The target is phosphatidylinositol 3-kinase regulatory alpha subunit, and the binder is a 68-residue minibinder.

Target sequence: GMNNNMSLQNAEWYWGDISREEVNEKLRDTADGTFLVRDASTKMHGDYTLTLRKGGNNKLIKIFHRDGKYGFSDPLTFSSVVELINHYRNESLAQYNPKLDVKLLYPVSKYQQDQVVKED

Starting binder sequence: QESIEEAYREQEKLKQEAIEKVKSLKSRDEFEDLLEYLVDRLPLSPNLIFRQMKFEDQLEEVFNEIQQ

Co-folded model of the target and the binder:
Amino acid sequence: GMNNNMSLQNAEWYWGDISREEVNEKLRDTADGTFLVRDASTKMHGDYTLTLRKGGNNKLIKIFHRDGKYGFSDPLTFSSVVELINHYRNESLAQYNPKLDVKLLYPVSKYQQDQVVKED
Amino acid sequence: QESIEEAYREQEKLKQEAIEKVKSLKSRDEFEDLLEYLVDRLPLSPNLIFRQMKFEDQLEEVFNEIQQ
Repeated sequence: GMNNNMSLQNAEWYWGDISREEVNEKLRDTADGTFLVRDASTKMHGDYTLTLRKGGNNKLIKIFHRDGKYGFSDPLTFSSVVELINHYRNESLAQYNPKLDVKLLYPVSKYQQDQVVKED
Repeated sequence: QESIEEAYREQEKLKQEAIEKVKSLKSRDEFEDLLEYLVDRLPLSPNLIFRQMKFEDQLEEVFNEIQQ
């Protein structure tokens, strides 16, 4: 609900309304476990899409929102997208698909430019 | 019950269309467009997500074979 919007806007891995071409550029040649979240293309749902690098390909996973809860499958138990994502930073997604035996390891940070300018 | 069966039927129709579509794709970009279309447009229910993910994996295998 309302808590989701404030937390999500501050999450470094949330890119909002970006195109698939931009997502592909950000994930090209990245390691398995690299991920970001964007707004779903369907405007009517208010849902989000997790994009995750696995096996040299981008895996698109819908984040469902119903009755104030978020998740990838029933039952939806997380109170926010941030809580959902943080959970899977430390737990593999294999329960949803054995080919997704990977954690959300490396967020694509919209703040990552800070590392490029650090020289000292 | 009826709404669950209708969603299943709609997903099967879109899956068949995707199987035919993948045969004509010329690039990885076009395949990823198809995947995004399926993820965004399918009336996915959280209780159907496992079947959808398995189908997407199979579709990619077909695409990869055609590209060889």

Nothing here was measured in a lab: the structures, and every statement about better or worse binding, are computed predictions.

Step 1 puts two prolines into the binder's helix 2, E32P/E36P. The variant is a drop: it is predicted to bind the target worse. In the starting design, E36 forms salt bridges with the target's R20 and R38 and also packs against R20 and L60, while E32 only grazes R20, N24 and N58. With the prolines in, the model gives no pose worth trusting. Proline disrupts the middle of a helix, and both swaps remove a negative charge, so a damaged helix is a likely reason. The starting design stays the incumbent.

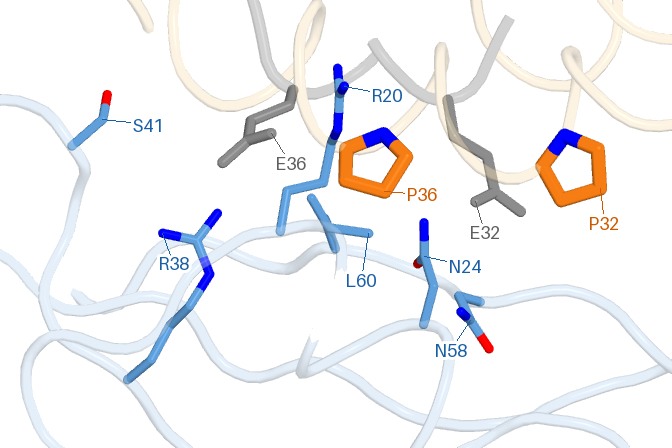
Close-up of E32P/E36P, old side chains gray, new ones orange, and target residues R20, N24, R38, S41, N58 and L60 blue. These views use one predicted model apiece and draw its polar contacts as dashes; the discussion ignores those that don't recur across predictions.

Step 2 is E36N/D57Y, one swap on helix 2 and one on helix 3. The binder with this pair is predicted to underperform the incumbent. E36 starts with the R20 and R38 salt bridges just described; D57 hydrogen-bonds to the target's N97 and packs on its K99. The new pair has no reliable modelled pose, so its contacts can't be read. Both swaps give up an acid next to basic target residues, which probably hurts, though the pair doesn't show which loss matters more. The incumbent is unchanged.

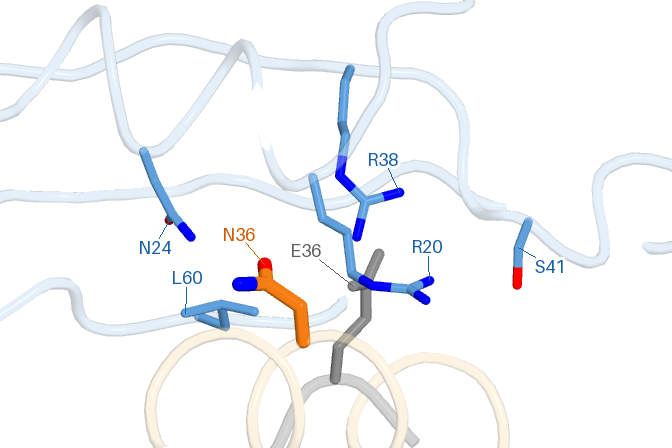
Close-up of E36N, with target residues R20, N24, R38, S41 and L60.

Step 3 stays on helix 3 with I49L/E61W. Once this variant is considered, binding is expected to decrease relative to the incumbent. I49 packs on the target's S73, and E61 makes a salt bridge with K99. Again the model is unsure where the variant sits. I49L is a mild change, one greasy side chain for another of the same size, so the likelier suspect is E61W, which trades a charge partner of K99 for a bulky neutral ring. That remains a guess, since neither swap was tried alone. The starting design carries on.

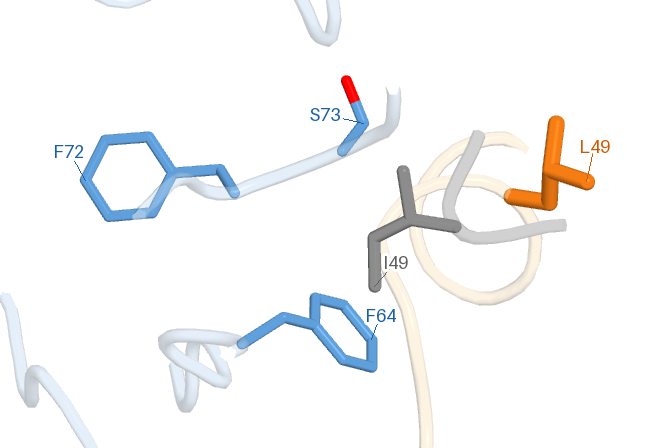
Close-up of I49L, with target residues F64, F72 and S73.

Step 4 is D33P/F50L, on helices 2 and 3. The effect on predicted binding is detrimental. D33 forms a salt bridge with the target's R20, and F50 packs on Y96. The variant yields no dependable pose. A proline within helix 2 that also removes an acid facing R20 is a plausible cause; what F50L contributes can't be separated out. The incumbent holds.

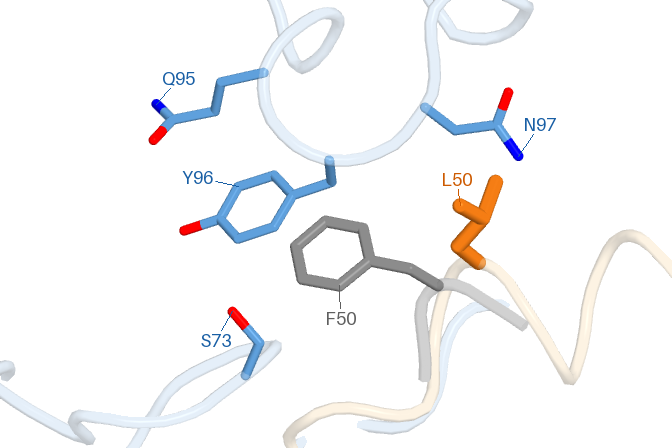
Close-up of F50L, with target residues S73, Q95, Y96 and N97.

Step 5 is R28E/E32L, both on helix 2. The outcome is no real change in predicted binding to the target. R28 hydrogen-bonds to the target's N57 and packs on it; E28 only brushes G56, N57 and N58. At position 32, leucine touches the target as lightly as glutamate did, adding L60 to the same faint contacts. The likely reading is that neither position carries much weight in this pose, so even reversing a charge costs little. With no gain, the incumbent stays.

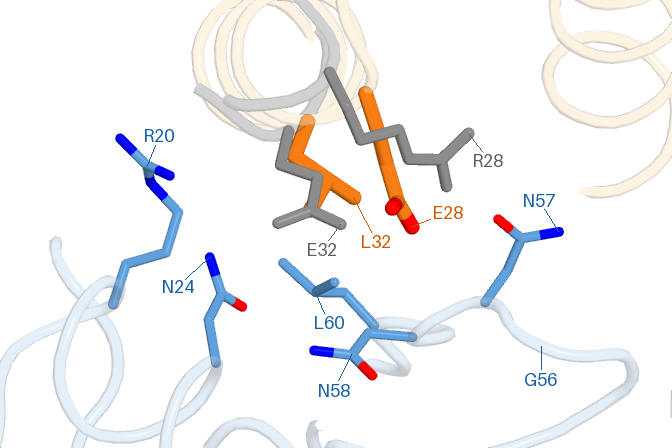
Close-up of R28E/E32L, with target residues R20, N24, G56, N57, N58 and L60.

Step 6 is R28H/P46L, the second swap being in the loop before helix 3. On predicted binding, this variant holds the target about as strongly as the incumbent does. P46 had packed on F64, S73, D74 and L76, and R28 on N57; neither new side chain keeps a steady contact. The whole pose shifts, though. The backbones of D29 and D40 now hydrogen-bond to the target's R20 and K62, and L44 packs on R66, while the salt bridge from E60 to K59 disappears. The new contacts may offset the lost ones. Nothing is carried forward.

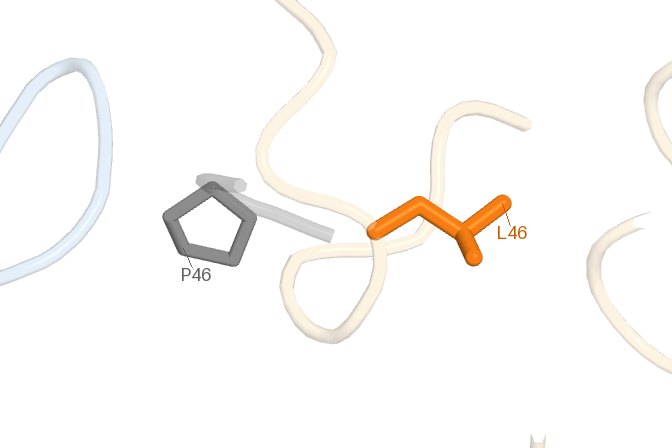
Close-up of P46L, with the old binder laid onto the new pose and no target residue near enough to be drawn.

Step 7 is E36F/E60D. It's neither keeper nor drop: no gain and no loss in predicted binding. F36 gives up the salt bridges to R20 and R38 but packs on both of them, plus S19 and L60. D60, one carbon shorter than glutamate, loses its steady contact with K59. Elsewhere V39 and D40 pick up contacts with the target's T49, A40 and S41, while R28 and M53 lose some. A large aromatic ring probably makes up in packing for what it loses in charge. The incumbent remains the starting design.

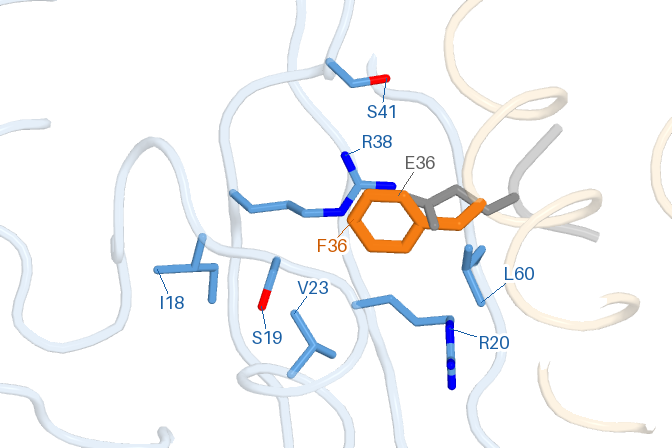
Close-up of E36F, with target residues I18, S19, R20, V23, R38, S41 and L60.

Step 8 is E32Y/D40T, near the middle and the end of helix 2. The binder with these swaps is predicted to match the incumbent. Y32 gains a good deal: packing on the target's N24, N57 and N58, and hydrogen bonds to R53, N57 and the backbone of N58. T40 merely skims S41 and T42, where D40 had packed on S41. A tyrosine offers both a ring and a hydroxyl, which suits this polar patch, yet the added contacts bring no predicted benefit, and the contacts don't explain why. The incumbent stays.

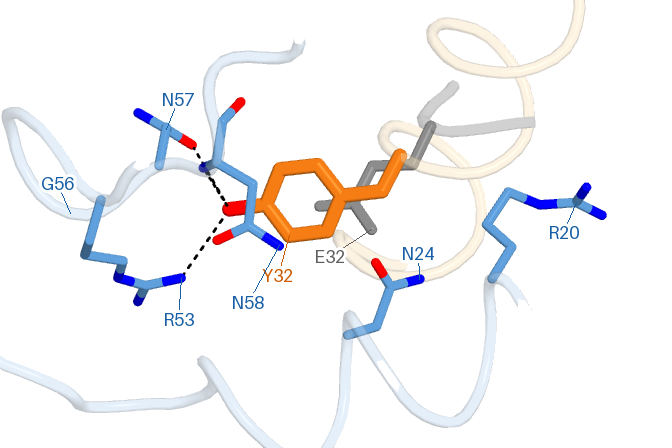
Close-up of E32Y, with target residues R20, N24, R53, G56, N57 and N58.

Step 9 is D29H/E36R, both on helix 2. Binding to the target is expected to decrease relative to the incumbent. D29 lies only loosely against R20, while E36 has its two salt bridges. No trustworthy pose comes out of the model. E36R sets a positive charge where the target already presents R20 and R38, so repulsion is the likely trouble, with D29H's share unknown. The starting design is still the one to beat.

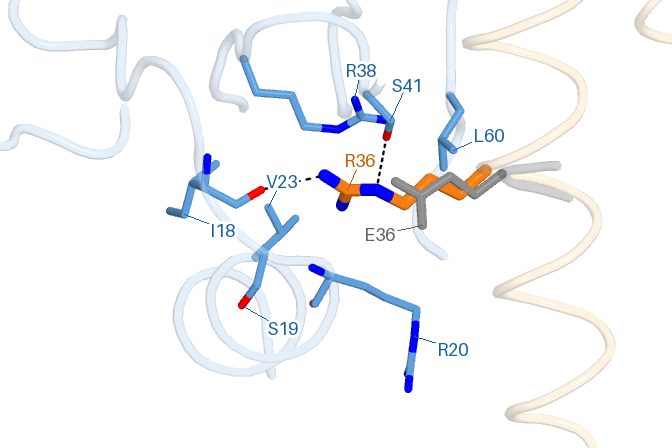
Close-up of E36R, with target residues I18, S19, R20, V23, R38, S41 and L60.

Step 10 is D40E/L44P, at the end of helix 2 and in the loop after it. The effect on predicted binding is favorable, and by a large margin. D40 had only packed on S41. E40 makes a salt bridge with the target's R38, hydrogen-bonds to S41, its backbone and T49, and packs on A40 and S41; its own backbone also bonds to K62. P44 keeps the packing on F64 that L44 had. The pose shifts too, with D29 gaining a salt bridge to R20, while R28 lets go of N57. Glutamate's extra length probably helps it reach more partners, but the two swaps arrive together and share the credit. This design becomes the incumbent.

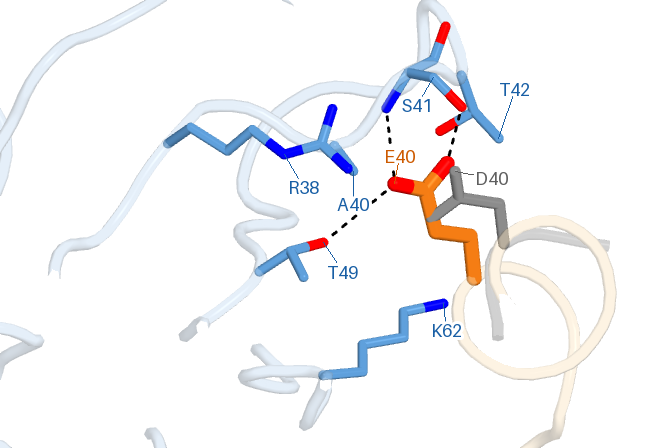
Close-up of D40E, with target residues R38, A40, S41, T42, T49 and K62.

Step 11 works on the same loop with P43Y/P44M. The outcome is a large predicted loss of binding to the target. In the incumbent, P44 packs on F64 and P43 lies lightly against it. The variant has no credible pose. Replacing two neighboring prolines likely loosens a loop that they kept stiff, though the model can't show this directly. The step 10 design stays.

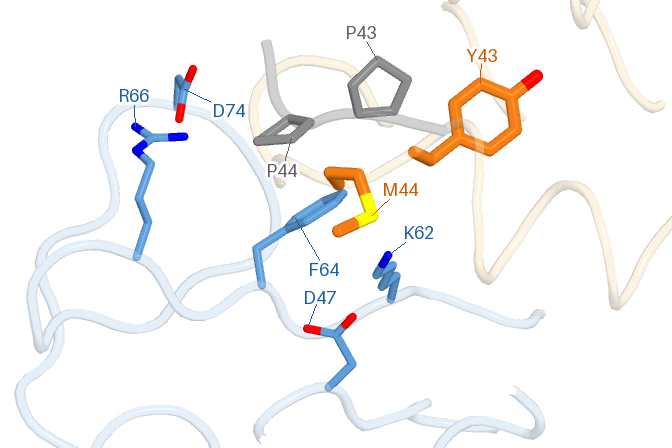
Close-up of P43Y/P44M, with the variant laid onto the earlier design's pose and target residues D47, K62, F64, R66 and D74.

Step 12 is D33Q/V39K, both on helix 2. On predicted binding, this variant is far weaker than the incumbent. D33 has its salt bridge with R20, and V39 packs on the target's L60, I61 and K62. The model can't place the variant with any confidence. V39K brings a positive charge into a greasy spot beside K62, a likely source of the damage; D33Q also removes a charge, and the pair leaves their shares open. The incumbent is unchanged.

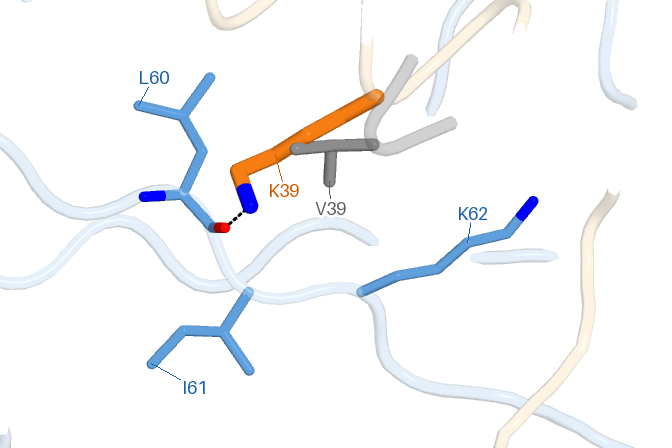
Close-up of V39K, with target residues L60, I61 and K62.

Step 13 is D33W/M53Q, on helices 2 and 3. Call it a drop: the variant is predicted to bind the target worse. W33 hardly meets R20, losing the salt bridge. Q53 still packs on N97 but no longer on L100. The D29 backbone bond to R20 and the Q52 bond to the backbone of L60 go as well, against one gain, I49 packing on I61. Swapping greasy methionine for polar glutamine probably costs something beside L100, but W33 may share the blame. The incumbent stays.

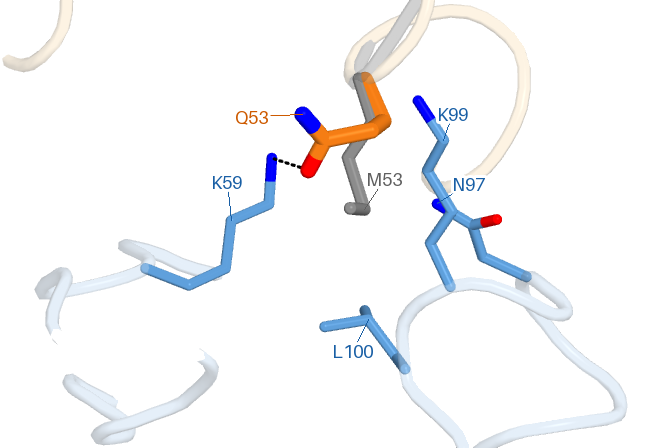
Close-up of M53Q, with target residues K59, N97, K99 and L100.

Step 14 is E36Y/I49V. The binder with this pair is predicted to match the incumbent. Y36 loses the salt bridges to R20 and R38 but still packs on R20 and L60, and V49 keeps I49's packing on F72 and Y96. R41, P43 and P44 gain packing on the target's T42 and H45, while V39 loses K62. Retained packing is the likely reason the charge loss is tolerated. The incumbent keeps its place.

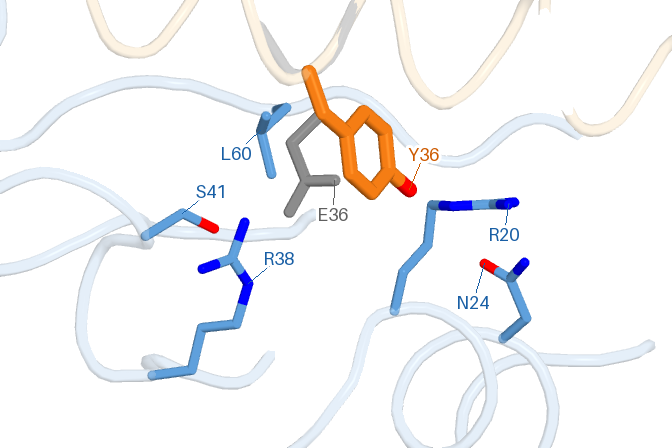
Close-up of E36Y, with target residues R20, N24, R38, S41 and L60.

Step 15 is D33R/I49V. With this variant, binding is expected to stay level with the incumbent. R33 puts a positive charge near the target's R20 in place of a salt bridge, and D29's backbone bond to R20 goes too. V49 again packs on F72 and Y96. Given the like charges, a penalty would seem natural; the contacts don't explain its absence. The step 10 design continues.

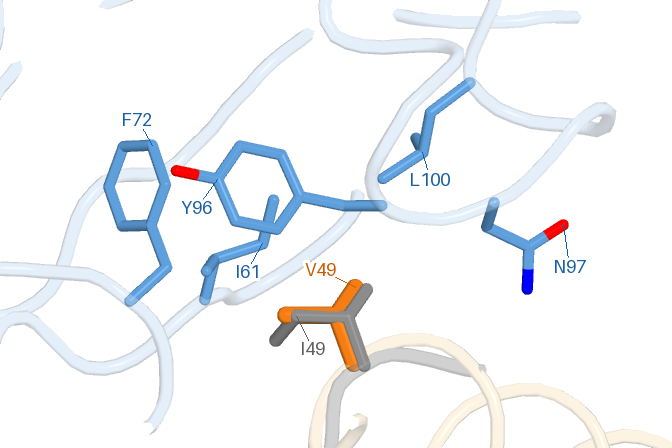
Close-up of I49V, with target residues I61, F72, Y96, N97 and L100.

Step 16 is L48V/F50N, both on helix 3. The effect on predicted binding is favorable, a plain gain. V48 keeps L48's packing on F64 and adds S73. F50 had a backbone-to-backbone hydrogen bond with Y96; N50 hydrogen-bonds to N97 instead. L42's backbone also bonds to K62, and I49 packs on I61. A polar side chain probably suits N97 better than a phenylalanine does, though L48V may contribute just as much. This design is the new incumbent.

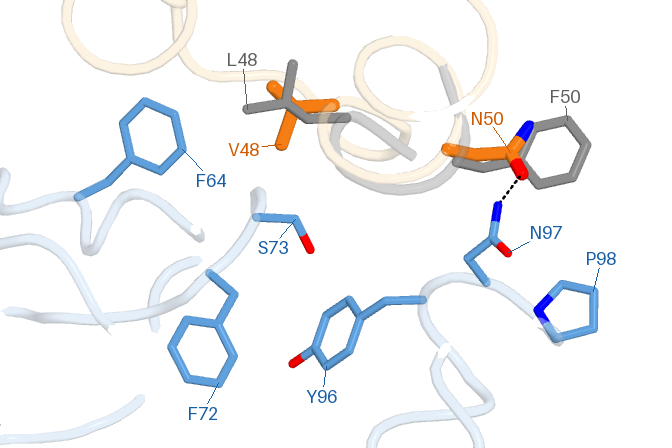
Close-up of L48V/F50N, with target residues F64, F72, S73, Y96, N97 and P98.

That makes the step 16 design the best overall, predicted to bind far better than the start. It carries D40E, L44P, L48V and F50N.

Final binder sequence: QESIEEAYREQEKLKQEAIEKVKSLKSRDEFEDLLEYLVERLPPSPNVINRQMKFEDQLEEVFNEIQQ

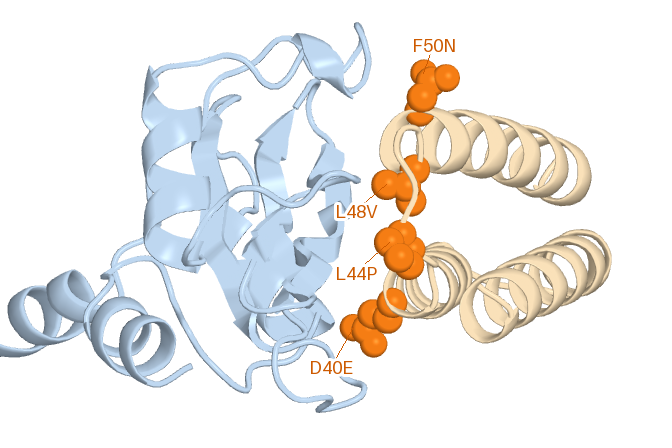
The whole final complex, target pale blue and binder pale orange, with the side chains that differ from the start as orange spheres.

So what does this target want? The predictions favor an acidic helix 2 facing the target's R20 and R38: D29, E32, D33 and E36 all form salt bridges there in the final model. Not every acid is essential. Position 36 also accepts phenylalanine or tyrosine, which can pack on R20 and L60, but the variants with proline, asparagine or arginine there all do worse. D33R passes alongside I49V, so that salt bridge looks dispensable, while proline, glutamine and tryptophan at 33 appear only in losing pairs.

At the end of helix 2, glutamate at 40 looks like the best choice for R38, S41 and T49, and V39 is best left greasy against L60 and K62. Proline at 44 suits F64, though its benefit was never separated from D40E's.

On helix 3, the predictions favor modest greasy side chains at 48 and 49, where valine does well near F64 and F72, then asparagine at 50 for N97, methionine at 53 for L100, and an acid at 57 for K99. Avoid prolines inside helix 2, added positive charge at 36 or 39, and replacing the loop prolines at 43 and 44 together. Most of these swaps were tried in pairs, so treat the single-position lessons as leads to test.